Researcher: The target is a bacterial protein of the nucleotidyltransferase family, and the binder is a nanobody.

Target sequence: MKLTREYVLEQLEQHAEELRAFGVTRIGLFGSVARGEASEDSDLDFVIELKEYTSDAFFDTAFFLEDLFGCKVDIGTIRSIRPELKDQILSEAVYAETI

Starting nanobody: QVQLVESGGGLVQAGGSLRLSCAASGRTYSIYDVGWFRQAQGKEREFVATISMIDDSTYYTNSVKGRFTISRDDATNTVYLQMNSLKPEDTAIYYCAALVTKLNEDTGLLVYTAYWGQGTQVTVSS

Predicted structure:
Amino acid sequence: MKLTREYVLEQLEQHAEELRAFGVTRIGLFGSVARGEASEDSDLDFVIELKEYTSDAFFDTAFFLEDLFGCKVDIGTIRSIRPELKDQILSEAVYAETI
Amino acid sequence: QVQLVESGGGLVQAGGSLRLSCAASGRTYSIYDVGWFRQAQGKEREFVATISMIDDSTYYTNSVKGRFTISRDDATNTVYLQMNSLKPEDTAIYYCAALVTKLNEDTGLLVYTAYWGQGTQVTVSS
């Protein structure tokens, strides 16, 4: 199944409480799916903020998103974005509003 | 790419011990953390323990503290979960997971990707 930006964002909104339970305080979609350029083989690319940056929070978030969308996910953090890439990533990313 | 294979599961009586192994292969130098998770029938998968491949720091969920020990052997790229004083409530499929760093080819952003093993069953009889 080909994932759309609208579907992905809708699912994030519907599962906001679960994401908050892992400590996620912001989550945005970027990359090919956010640009409308995804194929059936595309990974999902997320940028997140966590209340506390711990291994279990990363694993729980990754596992949850992979199970929800049925594909491999890549997770970056806003605090780790290199300054020269920040404007590009932030202008491309589409954030879930209810987290 | 990273592949993970769990072993060491089985049937054990309450109070007994098991040692689970997670053998990693592929591009193992990019592994940042390794963890153990478990899923009992009808329940969500839950965190059990992690170890940092950078500084060997460990972290455990409260229900296993003092009974389970996570450790690693760099020579064999293997992570272990020593499980002592097992209880029926520990019955679950145990999954090994690795948190791997990579560069996103579209953006050059350093991101994390999780790789999972297929799991090994642990059954603790009363």

Where is the site?

Modeller: It spans a target helix bearing Ser55, Asp56, Phe58, Phe59 and Phe63, the strand from Val73 to Thr77, and nearby loops. The nanobody meets it mainly through CDR3, with help from CDR1, CDR2 and the framework. Numbering is sequential along each chain, not by an antibody scheme. All structures and outcomes here are computed, not measured.

Researcher: Mutations are all in the nanobody, and the baseline is the best design so far. Is Val34→Thr with Tyr112→Gly harmful or helpful?

Modeller: Very harmful, the prediction says. In CDR3, Tyr112 rests against target Phe58 and makes a backbone hydrogen bond to target Ile75, while Val34 in CDR1 only grazes target Phe59. The mutant cannot be placed reliably. Losing the ring and loosening the backbone is a plausible cause.

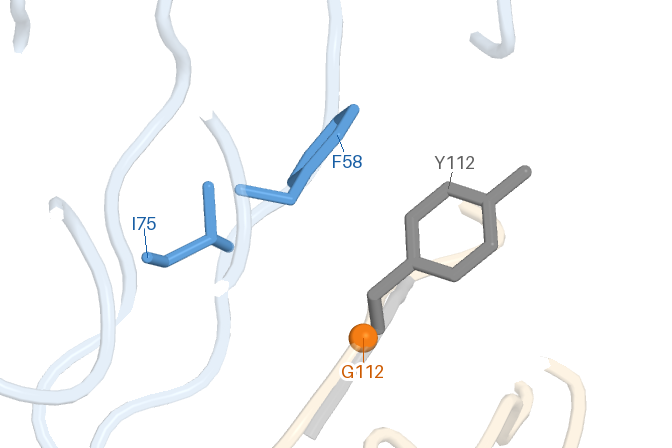
Tyr112→Gly near target Phe58 and Ile75, with the old side chain gray, the new one orange and target residues blue. These views use one predicted model apiece and draw its polar contacts as dashes; the description keeps to bonds found in a majority of the models.

Researcher: True or false: Leu99→Asp with Tyr112→Gly changes predicted binding very little.

Modeller: False; it deteriorates sharply, again with no dependable model of the complex. Leu99 in CDR3 lies against target Phe58 and Phe59, where a charge would probably be costly. With Tyr112 also gone, the blame cannot be divided.

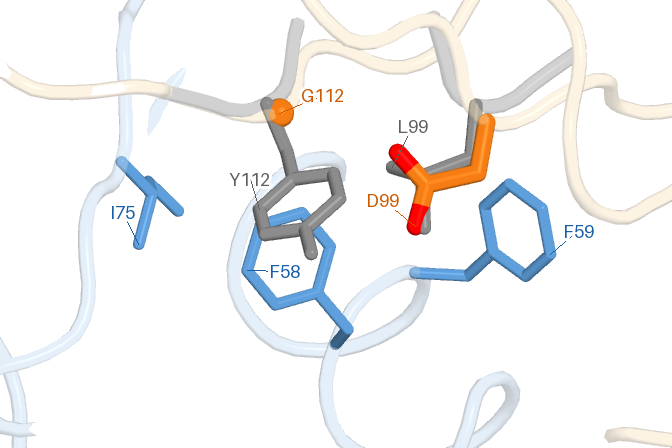
Leu99→Asp and Tyr112→Gly beside target Phe58, Phe59 and Ile75.

Researcher: If I introduce Ser52→Gly and Thr113→Ser, does predicted binding go down?

Modeller: No, it goes up, and this design becomes the baseline. Thr113 in CDR3 only brushes the target, whereas serine hydrogen-bonds to its Lys72 and Asp74. The smaller side chain may position its hydroxyl more easily. Position 52 in CDR2 has no consistent contact either way, though it could act indirectly.

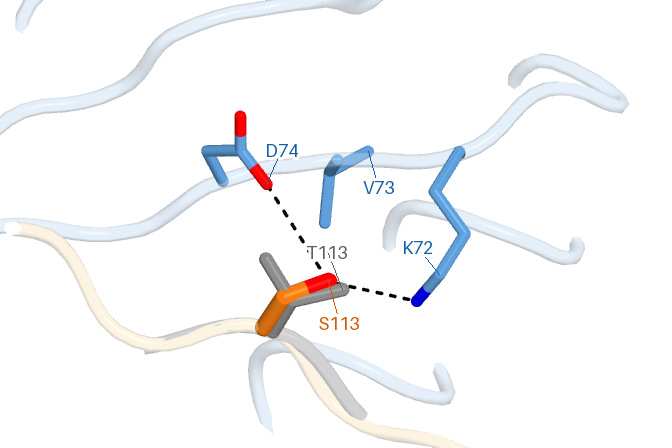
Thr113→Ser beside target Lys72, Val73 and Asp74.

Researcher: Is Tyr32→Lys with Ala114→Leu harmful or helpful?

Modeller: Very helpful, by prediction, so both are kept. Ala114 in CDR3 offers just a backbone hydrogen bond to target Lys72. Leucine retains it and reaches Phe59, Ala62, Phe63 and Glu66 on the target helix, apparently covering a largely hydrophobic patch. Lys32 in CDR1 also meets target Phe58, where tyrosine had no lasting contact, so the credit may be shared.

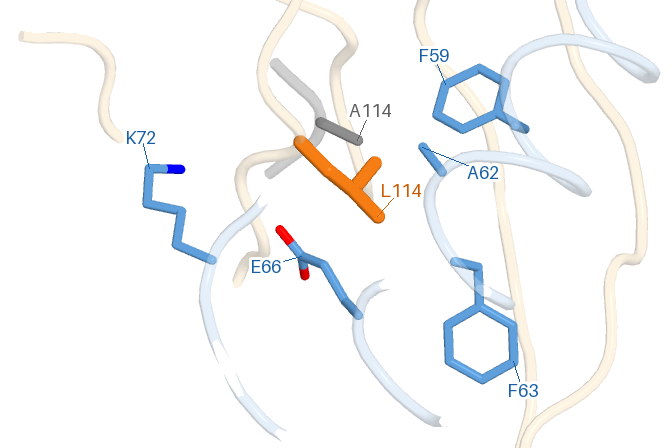
Ala114→Leu among target Phe59, Ala62, Phe63, Glu66 and Lys72.

Researcher: True or false: Asp33→Lys, Leu103→Arg and Val111→Thr together change predicted binding very little.

Modeller: False; it improves, and all three carry forward. Lys33 in CDR1 keeps the aspartate's contacts with target Ser55 and Phe59 and adds a salt bridge to target Asp56, so a positive charge seems to suit this spot. In CDR3, Arg103 just skims target Ser80, and Thr111 stays against target Ile75 and Gly76 but leaves Asp74. The nanobody's residues 105 and 106 also gain backbone hydrogen bonds to target Arg82.

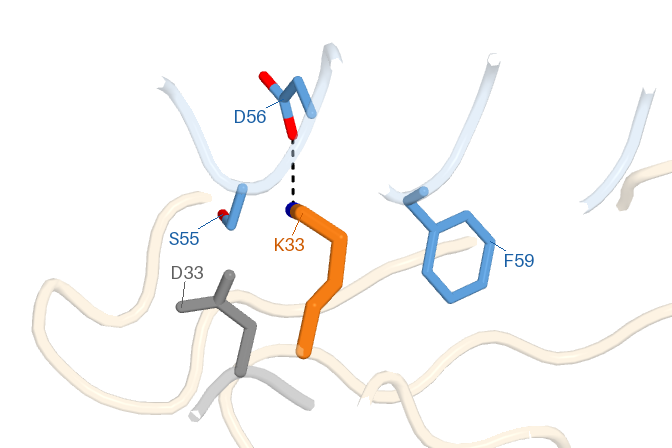
Asp33→Lys beside target Ser55, Asp56 and Phe59.

Researcher: If I introduce Tyr112→Trp and Ser113→Ile, does predicted binding go down?

Modeller: Yes, it drops, so the baseline stands. Tryptophan keeps target Phe58 and the backbone bond to Ile75 but loses tyrosine's contact with target Thr77. Isoleucine sits against target Asp74, as serine does in this baseline, but has no hydroxyl to offer. The bonds to target Arg82 disappear, perhaps because the added bulk shifts the loop.

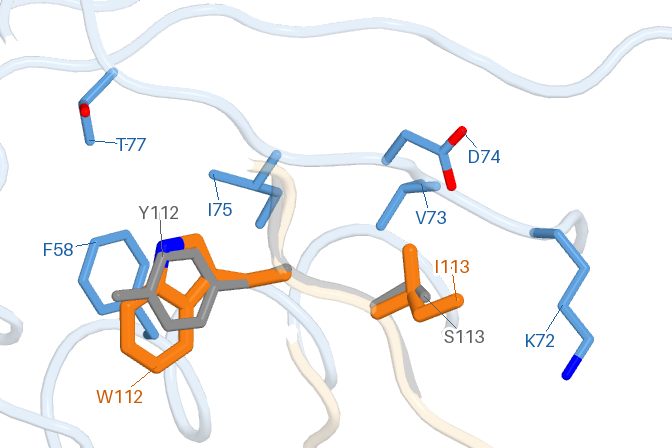
Tyr112→Trp and Ser113→Ile near target Phe58, Asp74, Ile75 and Thr77.

Researcher: Is Leu99→Val with Leu114→Met harmful or helpful?

Modeller: Very harmful, the prediction suggests, and no trustworthy arrangement emerges. Both leucines lie on the target helix, Leu99 against Ser55, Phe58 and Phe59, and Leu114 against Phe59 through to Glu66. The replacements are hydrophobic too, so shape presumably matters at one or both positions.

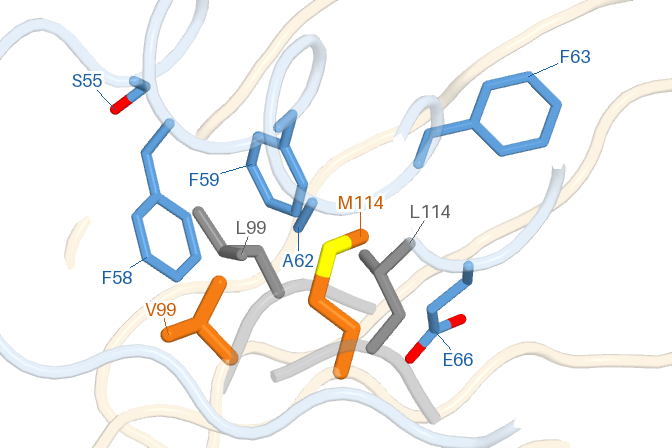
Leu99→Val and Leu114→Met near target Phe58, Phe59, Ala62 and Phe63.

Researcher: True or false: Leu99→Gly with Tyr112→Ser changes predicted binding very little.

Modeller: False; it deteriorates greatly, and the nanobody's position becomes uncertain. Both original side chains touch target Phe58, and such small replacements would probably leave that ring uncovered.

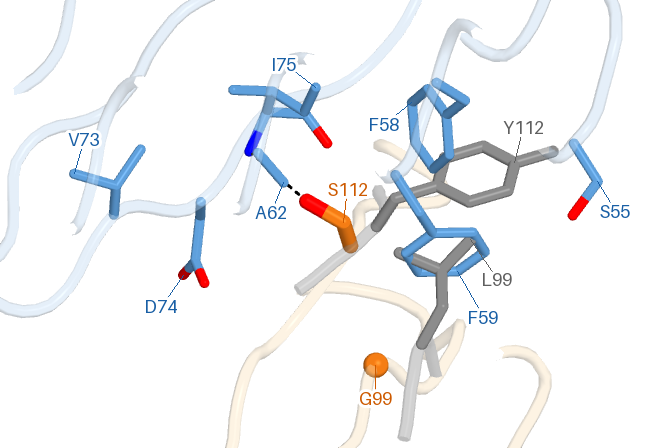
Leu99→Gly and Tyr112→Ser near target Phe58, Phe59 and Ile75.

Researcher: If I introduce Lys33→Asn and Ser113→Leu, does predicted binding go down?

Modeller: Yes, it drops steeply. The shorter, neutral asparagine keeps only target Phe59, giving up Ser55 and the salt bridge to Asp56. Leu113 still touches target Asp74, but sets a greasy group against a charge. Either could be costly.

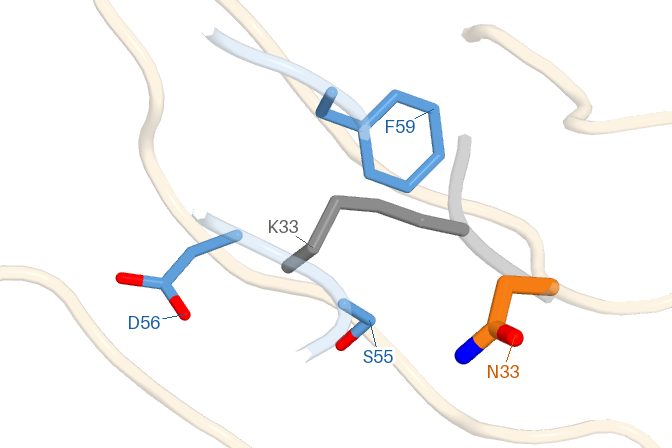
Lys33→Asn beside target Ser55, Asp56 and Phe59.

Researcher: Is the combination of Lys33→His, Tyr112→Lys and Ser113→Asn harmful or helpful?

Modeller: Very harmful, as modelled. His33 hydrogen-bonds to target Ser55 and Asn113 to target Asp74, but the salt bridge to Asp56 is gone. Lys112 keeps target Phe58 and the backbone bond to Ile75 while losing Thr77. The new hydrogen bonds seemingly cannot make up for the missing bridge and aromatic ring.

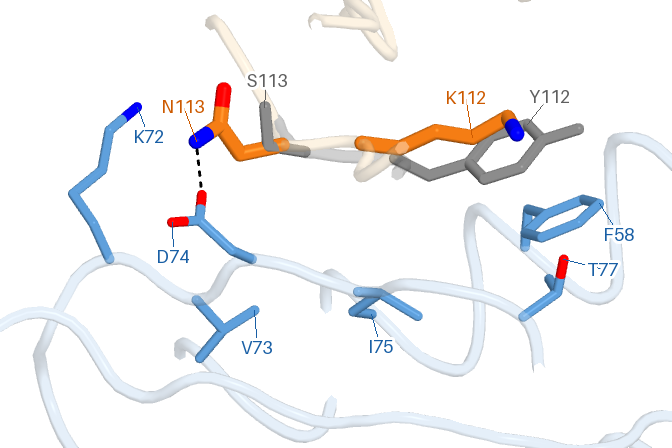
Tyr112→Lys and Ser113→Asn near target Phe58, Asp74, Ile75 and Thr77.

Researcher: True or false: Ser57→Ile with Lys102→Trp changes predicted binding very little.

Modeller: False; it improves, giving a new baseline. Neither original residue has a regular contact here. Ile57 in CDR2 gains none, and Trp102 in CDR3 only grazes target Asp74, so their own contacts do not explain the gain. The loop may settle differently: the nanobody's Leu109 picks up target Ile78 and Ile89, and Thr111 meets Asp74, while the bonds to target Arg82 are lost.

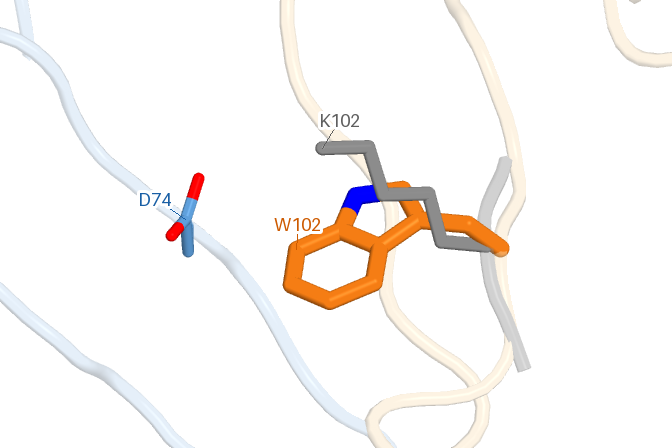
Lys102→Trp beside target Asp74.

Researcher: If I introduce Lys32→Gln and Thr111→Pro, does predicted binding go down?

Modeller: Yes, it drops a long way. Gln32 loses the lysine's faint contact with target Ser55. Pro111 leaves target Asp74 for Gly76 and Ser80, and the nanobody's Leu109 loses target Gly76 and Ile78. Proline's rigid backbone may distort the stretch that runs along the target strand.

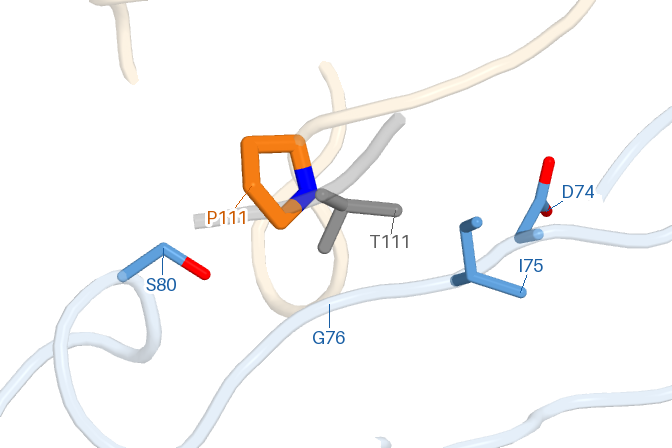
Thr111→Pro near target Asp74, Ile75, Gly76 and Ser80.

Researcher: Is the combination of Thr50→Ser, Leu109→Val and Ser113→Val harmful or helpful?

Modeller: Harmful, according to the prediction. Leu109 nestles among target Phe30, Gly76, Ile78, Ile81 and Ile89, and the shorter valine reaches only Gly76 and Ile81. Ser50 in CDR2 has a lighter touch on target Phe59 than threonine. Val113 cannot make the hydrogen bond that serine forms with target Asp74 in this baseline. Each loss may contribute.

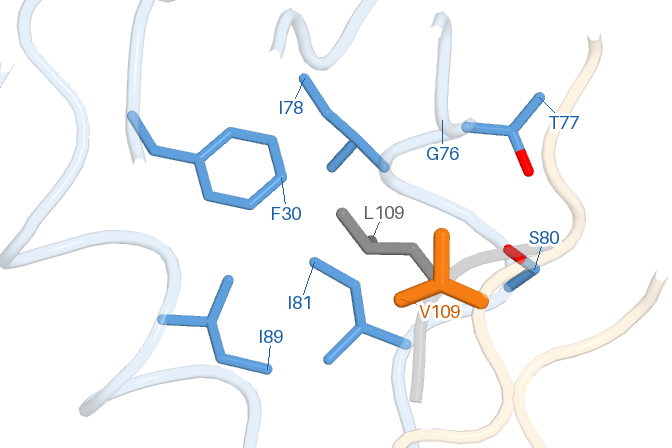
Leu109→Val among target Phe30, Gly76, Ile78, Ile81 and Ile89.

Researcher: True or false: Gly35→Pro with Thr111→Ala changes predicted binding very little.

Modeller: False; it deteriorates badly. Ala111 only skims target Asp74, which threonine rests against. Pro35 in CDR1 touches target Phe59 more fully than glycine, but the nanobody's Thr50 loses that ring and Lys33 loses its packing against target Asp56. The proline may be disturbing its neighbours.

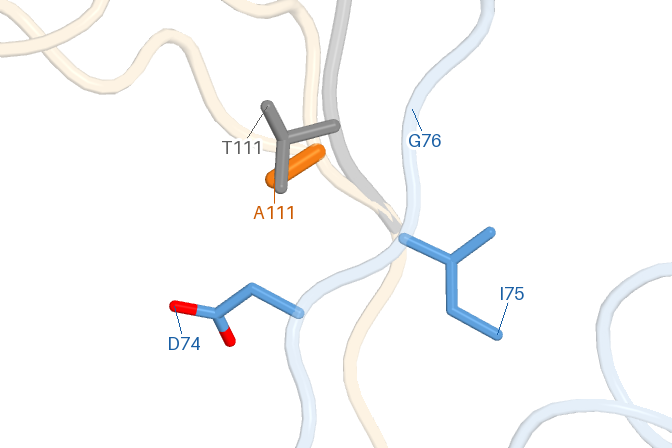
Thr111→Ala beside target Asp74, Ile75 and Gly76.

Researcher: If I introduce Tyr112→Leu and Ser113→Ala, does predicted binding go down?

Modeller: Yes, it drops heavily. Leu112 keeps target Phe58 and the backbone bond to Ile75, but Ala113 cannot hydrogen-bond to target Asp74 through its side chain. The nanobody's Leu109 also slips off target Ile78 and Ile89, which suggests this pair helps position the rest of the loop.

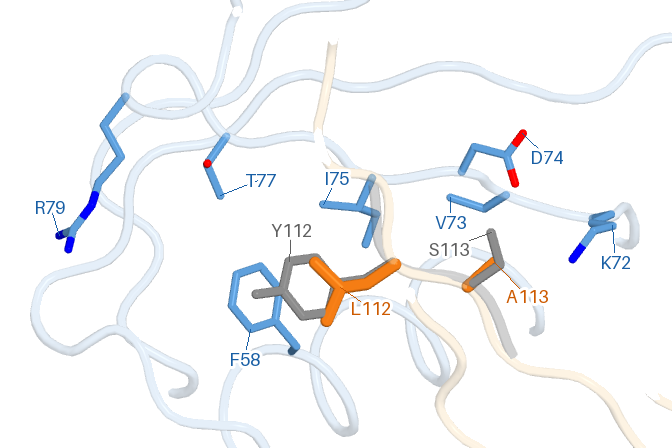
Tyr112→Leu and Ser113→Ala near target Phe58, Asp74 and Ile75.

Researcher: Is the combination of Leu99→Glu, Arg103→Thr and Leu109→His harmful or helpful?

Modeller: Very harmful, the prediction indicates. Glu99 hydrogen-bonds to target Ser55 and stays against Phe59 but loses Phe58. His109 loses target Ile78 and Ile89, and Thr103 gives up a glancing contact with target Ser80. Putting polar groups into both hydrophobic patches is the likeliest explanation.

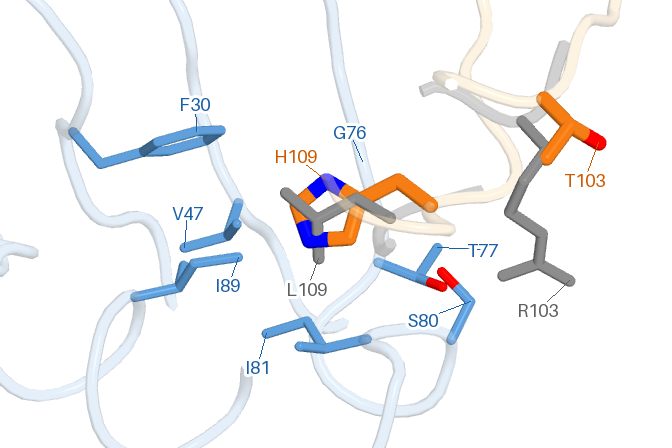
Leu109→His and Arg103→Thr near target Phe30, Ser80, Ile81 and Ile89.

Researcher: True or false: Leu99→Lys with Leu110→Ser changes predicted binding very little.

Modeller: False; it deteriorates severely, leaving no credible placement. Lysine would bring a charge up to target Phe58 and Phe59. Leu110 in CDR3 bonds to target Thr77 through its backbone, which serine could in principle also do, so position 99 is the stronger suspect.

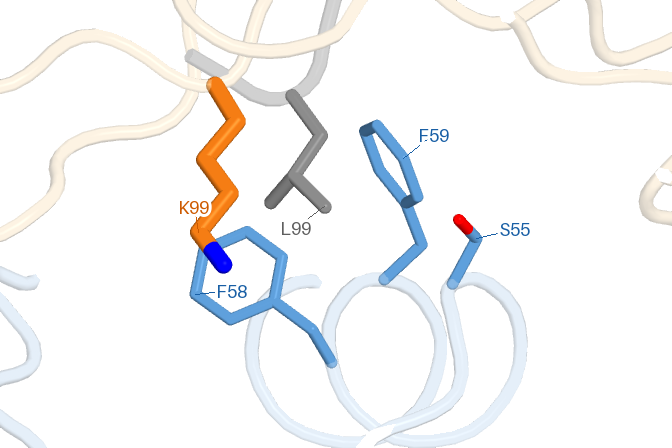
Leu99→Lys beside target Ser55, Phe58 and Phe59.

Researcher: Which design is best overall?

Modeller: The one carrying Tyr32→Lys, Asp33→Lys, Ser52→Gly, Ser57→Ile, Lys102→Trp, Leu103→Arg, Val111→Thr, Thr113→Ser and Ala114→Leu. Its interface is modelled with confidence, and it is predicted to bind far better than the start.

Final nanobody: QVQLVESGGGLVQAGGSLRLSCAASGRTYSIKKVGWFRQAQGKEREFVATIGMIDDITYYTNSVKGRFTISRDDATNTVYLQMNSLKPEDTAIYYCAALVTWRNEDTGLLTYSLYWGQGTQVTVSS

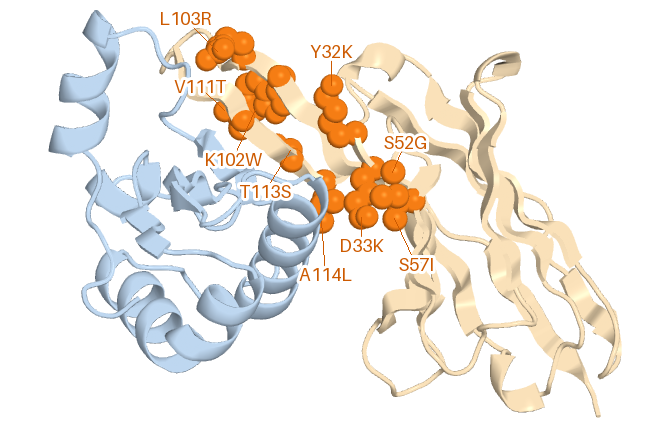
The final complex, with the target pale blue, the nanobody pale orange and side chains that differ from the start as orange spheres.

Researcher: So what does this target want from a binder?

Modeller: The mutations always come in groups, so single-residue lessons are inferences. The predictions favor hydrophobic cover for the target's Phe58, Phe59 and Phe63, supplied by the nanobody's Leu99, Tyr112 and Leu114 with framework Phe37 and Trp116. They also favor leucine at 109, long enough to reach target Ile78 and Ile89.

Along the target strand, they favor backbone bonds from the nanobody's 110 and 112 to Thr77 and Ile75, with Thr111 and the small hydroxyl-bearing Ser113 against Asp74. Lysine at 33 complements target Asp56.

They disfavor charged or smaller residues at 99, shorter or polar ones at 109, and proline at 35 or 111. Every design that replaces Tyr112, or Lys33 or Ser113 once these are in place, is predicted to bind less well.